Researcher: The target is the bacterial nitrogen regulatory protein P-II: MFLIQAIIRPEKMAEVTDALAEADIQALTKVPVIGRGRQSGLKVGDICYKELPKEMIMTVVEDYMKDDAVQTIIKTARVGEGNRGDGRVFVIPVAESYNIRTGEQDDE

The starting nanobody is: QVQLQESGGGLVQAGGSLRLSCVASGRDSNLPGMVWFRQAPGKERKFVAAIRNGRTRYAESVKGRFTISRDNAKNTVHLQMNSLKPEDTAVYYCHSSDGYFGDRYWGKGTQVTVSS

This is the structural model for those sequences.
């Protein structure tokens, strides 16, 4: 079981979440975040904004869905064939998962 | 609370066929997707096949030999297993989860034994 954590452009959120739903990944959590990269930020006149709004998506998938989830996010979150600031996807193994309603630990 | 029950396991000769069934029952038993896993003795559970919203997925080792299908009216999922091999010998489990934050359900398993 993997936690997929993706940081993407806010304007891509709707397209990414729609594509995930079509790939049978409907349940997710969105978190608005502020991102700072290595390169120059957004320049507006003489002002450079080095911290930009981003969106973080969190979803948990079974092992057999992991590759589909990652590729769906990459394909839909990128601008054109890829551009700086398109974001990043982390694939994080879940060591333990508990259902709050029942208090039971999930088995794999 | 959902309960999953597998059936249709047994002993079969190599090259033969079996049809497994998984019935979901209980409160809120209309689950979005159903998955078959199998576990050989001393091995980890391995993915076999999944069905969700009419879309199917197969492990490479069973592609072309196994077919998963769903009868929504009966809350039943089937696994048609053709051209069985000794390597297919395992306990077969049906599994479902009620989403990212939802419950995870496992059946008790059904034994499939393929003799050479």

Modeller: All structures and binding outcomes here are computed predictions, not measurements.

Researcher: Numbering each chain sequentially, what does p.Asn53Ser + p.Ser97Trp + p.Tyr100Ile do to the binder? Asn53 in CDR2 hydrogen-bonds to target Asp24. In CDR3, Ser97 has no stable partner, while Tyr100 rests on target Ala27, Leu28, Met58, Thr59 and Val60.

Modeller: It ranks better and becomes the current lead. Ser53 only grazes Asp24 and Ile100 keeps just Val60, but Trp97 lies against target Val60, Val61 and Glu62. Its broad ring may offset those losses, though no change is isolated.

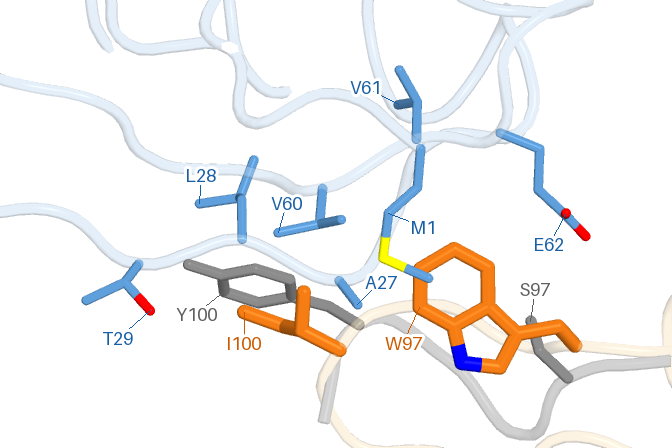
Binder p.Tyr100Ile and p.Ser97Trp near target Ala27 and Val60 to Glu62, with old side chains gray, new ones orange and target residues blue. Each close-up shows one of several predicted models, with close polar atoms joined by dashes; only those that persist from model to model count as bonds in the text.

Researcher: What about p.His95Ser + p.Ile100Leu + p.Phe101Leu in CDR3? His95 hydrogen-bonds to target Glu62, Ile100 touches Val60, and Phe101 touches Ala27.

Modeller: Predicted binding is greatly reduced, and no reliable complex emerges. Serine may be too short to reach Glu62, but either leucine could also be responsible.

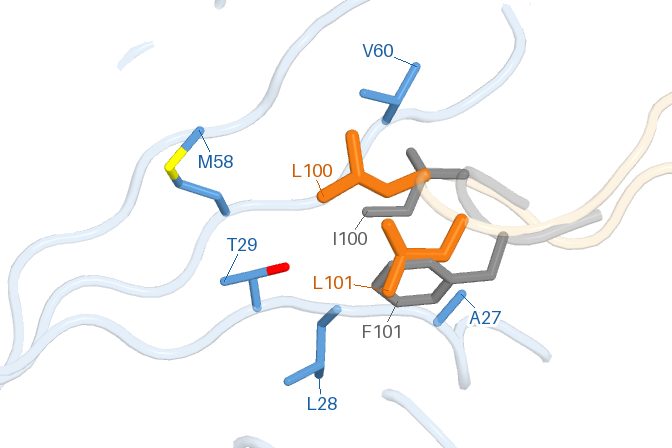
Binder p.Ile100Leu and p.Phe101Leu near target Ala27, Thr29 and Val60.

Researcher: And p.Trp97Ser + p.Ile100Phe + p.Arg104Lys? Trp97 covers target Val60 to Glu62, and Ile100 meets Val60. Arg104, also in CDR3, forms a salt bridge with target Glu62 and touches Met1 and Asp106.

Modeller: This ranks far worse, leaving the binder's placement uncertain. Losing the tryptophan's nonpolar surface is a plausible cause, though it cannot be separated from the other changes.

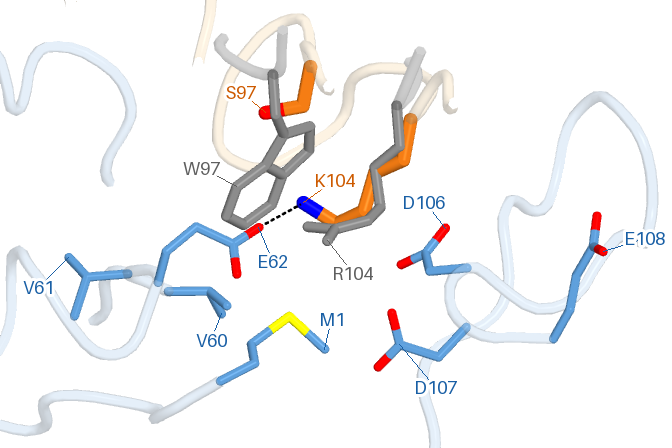
Binder p.Arg104Lys and p.Trp97Ser near target Val60, Glu62 and Asp106.

Researcher: Binder Asp103 in CDR3 hydrogen-bonds to target Asn99 and forms a salt bridge with Arg101. How does p.Asp103Ser fare?

Modeller: It is expected to hurt badly, with no dependable binding mode. Serine can hydrogen-bond but is uncharged, so pairing with Arg101 probably matters.

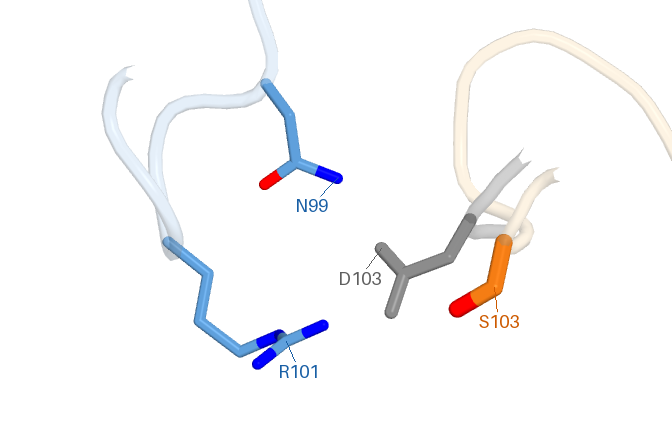
Binder p.Asp103Ser beside target Asn99 and Arg101.

Researcher: What if p.Asp103Lys replaces that same partner of target Asn99 and Arg101?

Modeller: The variant ranks far worse and has no settled position. Besides removing the carboxylate, it would put a positive charge beside the target's arginine, which likely repels it.

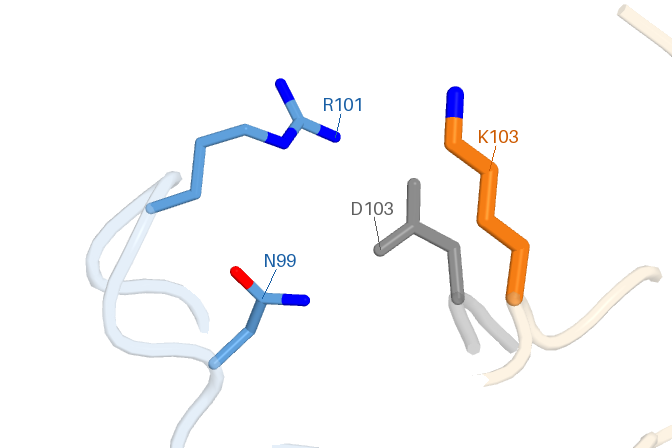
Binder p.Asp103Lys beside target Asn99 and Arg101.

Researcher: How about p.Trp97Ile + p.Asp103Glu, changing the ring on target Val60 to Glu62 and the acid facing Asn99 and Arg101?

Modeller: That is predicted to impair binding severely, and the docking becomes unreliable. Hydrophobicity and charge are retained, so size or shape probably matters at one or both positions.

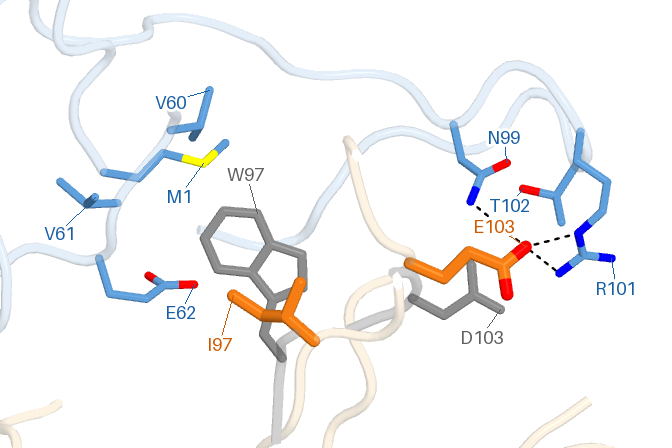
Binder p.Trp97Ile and p.Asp103Glu near target Val60, Glu62 and Arg101.

Researcher: In CDR2, Arg57 forms salt bridges with target Asp24 and Asp68, hydrogen-bonds to the Ala23 backbone, and lies against Tyr64 and Met65. What does p.Arg57Gly do?

Modeller: Predicted binding falls sharply, with no trustworthy arrangement of the chains. Arginine seems to suit this site by offering a charged tip to the acids and a long stem for packing. Glycine supplies neither.

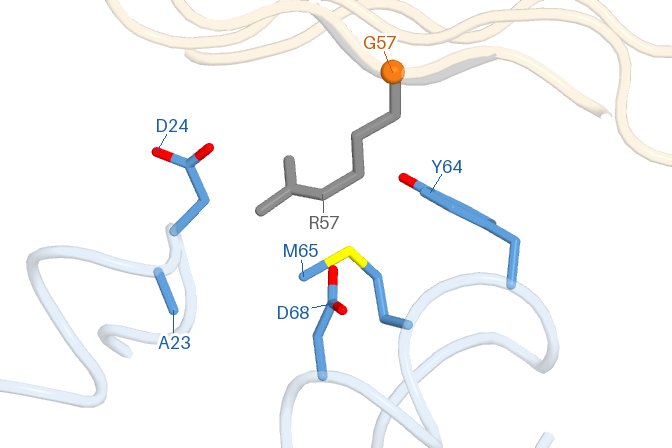
Binder p.Arg57Gly, overlaid on the earlier design's pose, near target Asp24, Tyr64 and Asp68.

Researcher: Gly54 in CDR2 has no consistent target contact. What happens with p.Gly54His?

Modeller: It is expected to help, and this becomes the current lead. His54 has no lasting partner either, so contacts don't explain the gain. Replacing a flexible glycine might steady the loop.

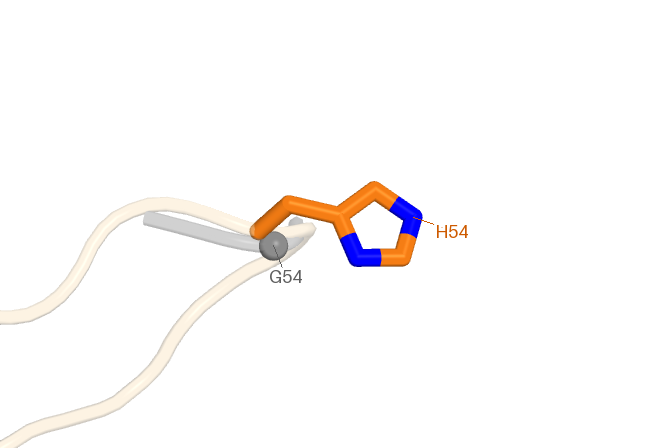
Binder p.Gly54His, with no target residue close enough to draw.

Researcher: Arg104 now forms salt bridges with target Glu62 and Glu108 and touches Asp106. What about p.Arg104Ser?

Modeller: Predicted binding is essentially unchanged, so the current lead stays. Ser104 hydrogen-bonds to the target's Asp106 backbone. Elsewhere, binder Arg52 meets target Met65, while the Ser53 backbone and His54 engage Asp24. Either these contacts compensate or the salt bridges contribute little.

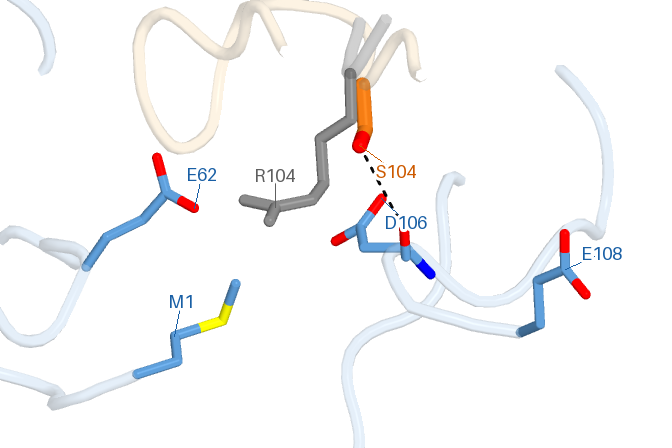
Binder p.Arg104Ser near target Glu62, Asp106 and Glu108.

Researcher: And p.Arg57Lys + p.Trp97Ser? Arg57 bridges target Asp24 and Asp68 alongside Ala23, Tyr64 and Met65, and Trp97 covers Val60 to Glu62.

Modeller: The pair ranks much worse, without a credible complex. Lysine keeps the charge but lacks arginine's forked hydrogen-bonding group, and serine gives up the ring. Either could account for it.

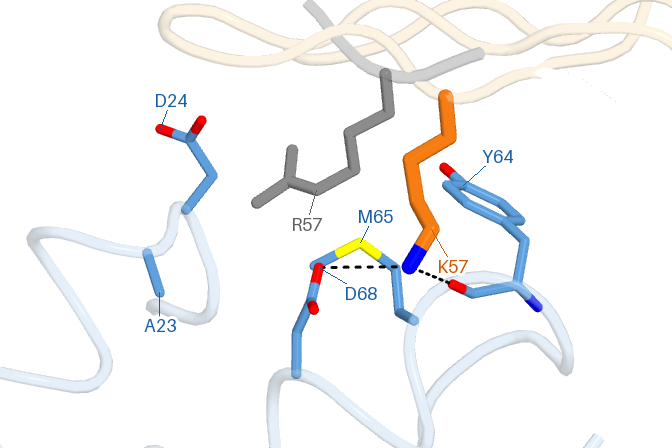
Binder p.Arg57Lys near target Asp24, Tyr64 and Asp68.

Researcher: Phe101 in CDR3 rests against target Ala27. What does p.Phe101Tyr bring?

Modeller: Predicted binding is improved, making this the current lead. Tyr101 hydrogen-bonds to target Thr29, and binder Arg104 regains contact with target Met1. The added hydroxyl probably lets the ring use a polar partner that phenylalanine cannot.

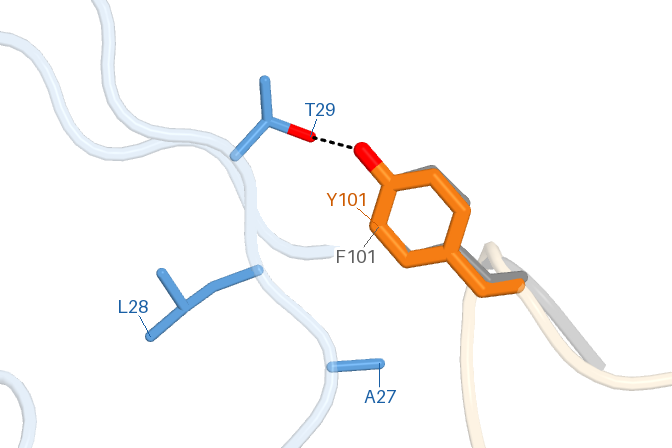
Binder p.Phe101Tyr near target Ala27, Leu28 and Thr29.

Researcher: Consider p.His95Lys + p.Ile100Trp + p.Asp103Gln. His95 bonds to target Glu62, Ile100 now touches Ala27, and Asp103 holds Asn99 and Arg101.

Modeller: Together they are expected to hurt greatly, and the binding mode is unresolved. Losing Asp103's charge could be enough, given the serine result, so this says little about the other changes.

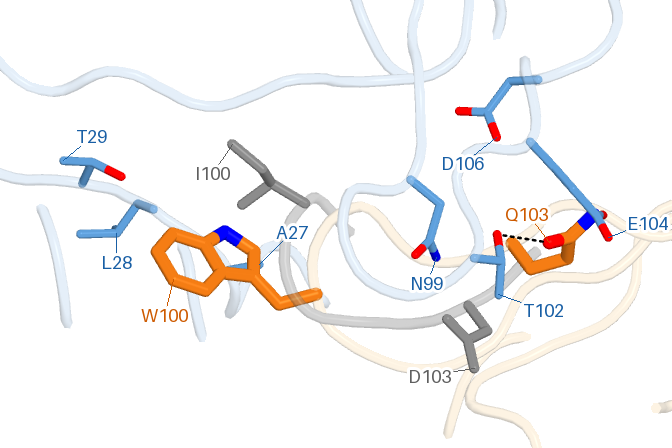
Binder p.Asp103Gln and p.Ile100Trp near target Ala27, Thr29 and Asn99.

Researcher: What about p.Arg52Asp + p.Arg57Tyr + p.Gly99Met? Arg52 in CDR2 leans on target Asp24, Arg57 links Asp24 and Asp68 beside Tyr64 and Met65, and Gly99 in CDR3 brushes Ala27 and Val60.

Modeller: It ranks far worse, with no clear placement on the target. Removing both arginines and adding an acid likely suits this acidic patch poorly. Methionine may also crowd the CDR3 loop.

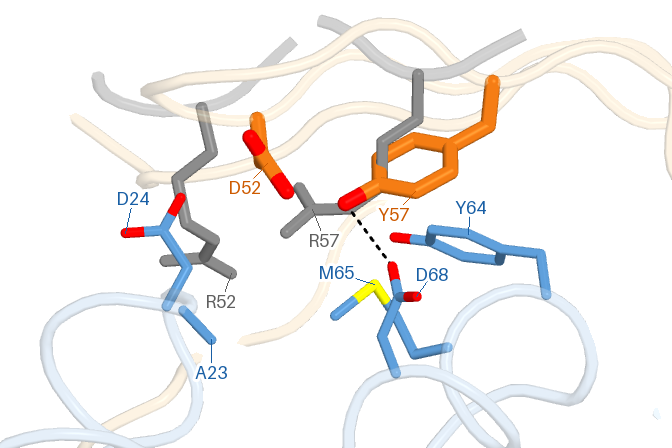
Binder p.Arg57Tyr and p.Arg52Asp near target Asp24, Tyr64 and Asp68.

Researcher: In CDR3, Asp98 grazes target Ala27, and Gly99 skims Ala27 and Val60. How does p.Asp98Glu + p.Gly99Arg fare?

Modeller: Predicted binding drops steeply, and the complex is poorly defined. Those light contacts hardly explain it. Arginine may not fit, or the loop may need glycine's backbone freedom, though glutamate could contribute.

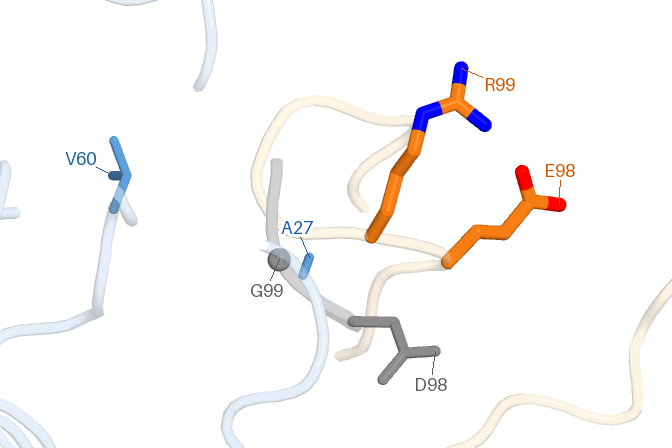
Binder p.Gly99Arg and p.Asp98Glu near target Ala27 and Val60.

Researcher: And p.Tyr101Lys + p.Asp103Asn + p.Arg104Lys? Tyr101 bonds to target Thr29, and Asp103 to Asn99 and Arg101. Arg104 pairs with target Glu62 and Asp107 and touches Met1 and Asp106.

Modeller: They are predicted to impair binding heavily, leaving no convincing orientation. Asparagine has aspartate's shape without its charge, again suggesting that the salt bridge matters, but both lysines confound the comparison.

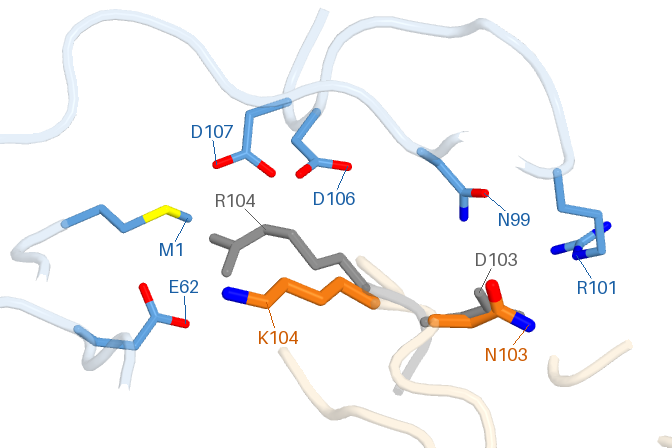
Binder p.Arg104Lys and p.Asp103Asn, overlaid on the earlier design's pose, near target Glu62, Asn99 and Arg101.

Researcher: What does p.Asp98Glu do alone, given Asp98's faint contact with target Ala27?

Modeller: It ranks about the same, and the current lead stands. Glu98 also just brushes Ala27, so the extra length seems harmless. That points to p.Gly99Arg as the likely problem in the earlier pair.

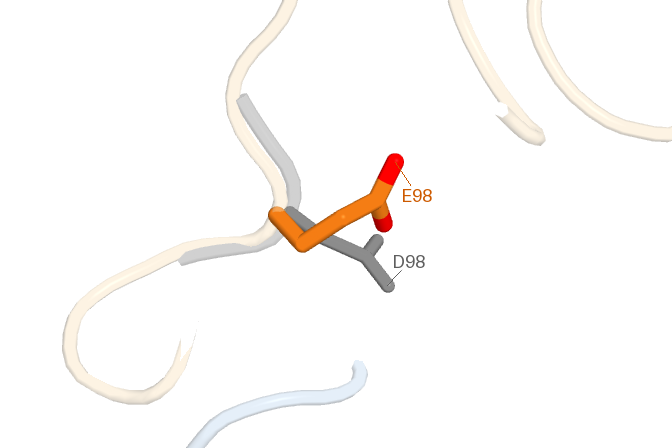
Binder p.Asp98Glu, with no target residue near enough to draw.

Researcher: How about p.Arg52Ser + p.Ile100Val? Arg52 lies against target Asp24, and Ile100 against Ala27.

Modeller: This is predicted to improve binding and becomes the current lead. Ser52 hydrogen-bonds to Asp24, while Val100 hardly reaches Ala27. Binder His54 gains contact with target Glu22, and binder Arg55 a salt bridge with Asp24. The smaller serine may let CDR2 settle closer, though this variant alone cannot assign credit.

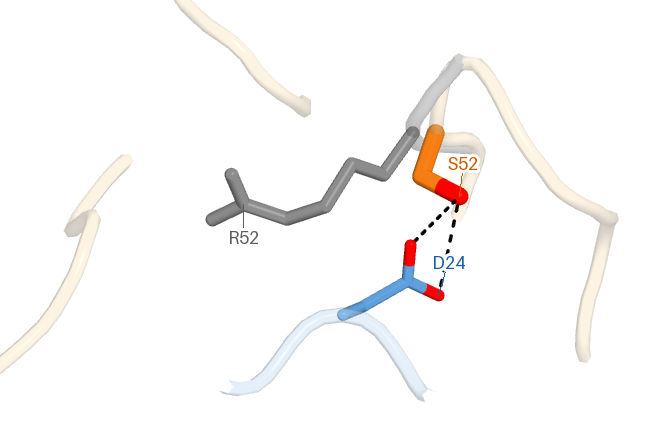
Binder p.Arg52Ser beside target Asp24.

Researcher: With Val100 only skimming target Ala27, what does p.Val100Ile do?

Modeller: Predicted binding is about level, so valine stays. Ile100 touches target Val60 without evident benefit. Since the two residues appear interchangeable here, p.Arg52Ser probably drove the preceding gain.

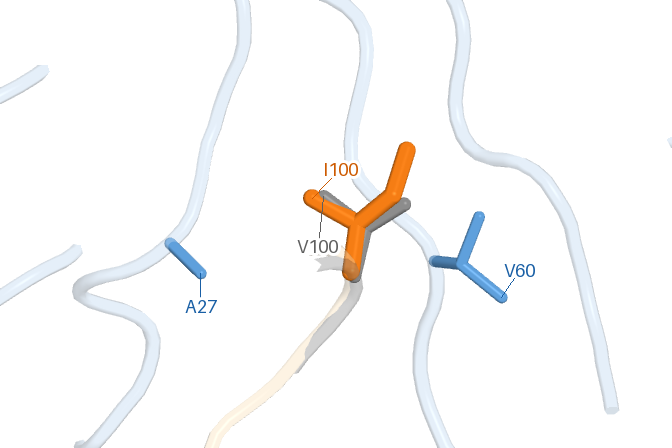
Binder p.Val100Ile near target Ala27 and Val60.

Researcher: Which design comes out best overall?

Modeller: The one carrying p.Arg52Ser + p.Asn53Ser + p.Gly54His + p.Ser97Trp + p.Tyr100Val + p.Phe101Tyr. It ranks far better than the start, and its interface is predicted with confidence: QVQLQESGGGLVQAGGSLRLSCVASGRDSNLPGMVWFRQAPGKERKFVAAISSHRTRYAESVKGRFTISRDNAKNTVHLQMNSLKPEDTAVYYCHSWDGVYGDRYWGKGTQVTVSS

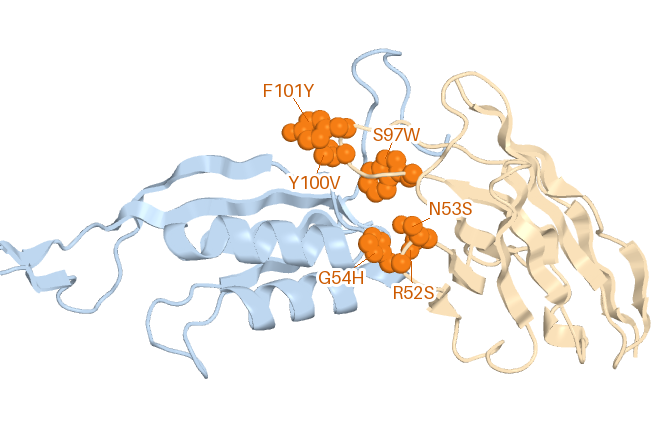
The whole final complex, with the target pale blue, the binder pale orange and side chains that differ from the start as orange spheres.

Researcher: What does this target want from a binder?

Modeller: The predictions most clearly favor arginine at binder position 57, between target Asp24 and Asp68, and aspartate at 103, facing target Asn99 and Arg101. They also favor tyrosine at 101 for target Thr29, histidine at 54, and probably a small hydroxyl side chain at 52 for Asp24. Tryptophan at 97, over target Val60 to Glu62, and histidine at 95, bonding to Glu62, look worth keeping, though neither is changed alone. Binder Val35, Phe37, Phe47 and Ala50 form a nonpolar seat for target Tyr64, but go untested.

There is room for either acid at 98, valine or isoleucine at 100, and arginine or serine at 104. The predictions argue against stripping the side chain from 57, neutralizing or reversing the charge at 103 and, less certainly, replacing Gly99 with something bulky.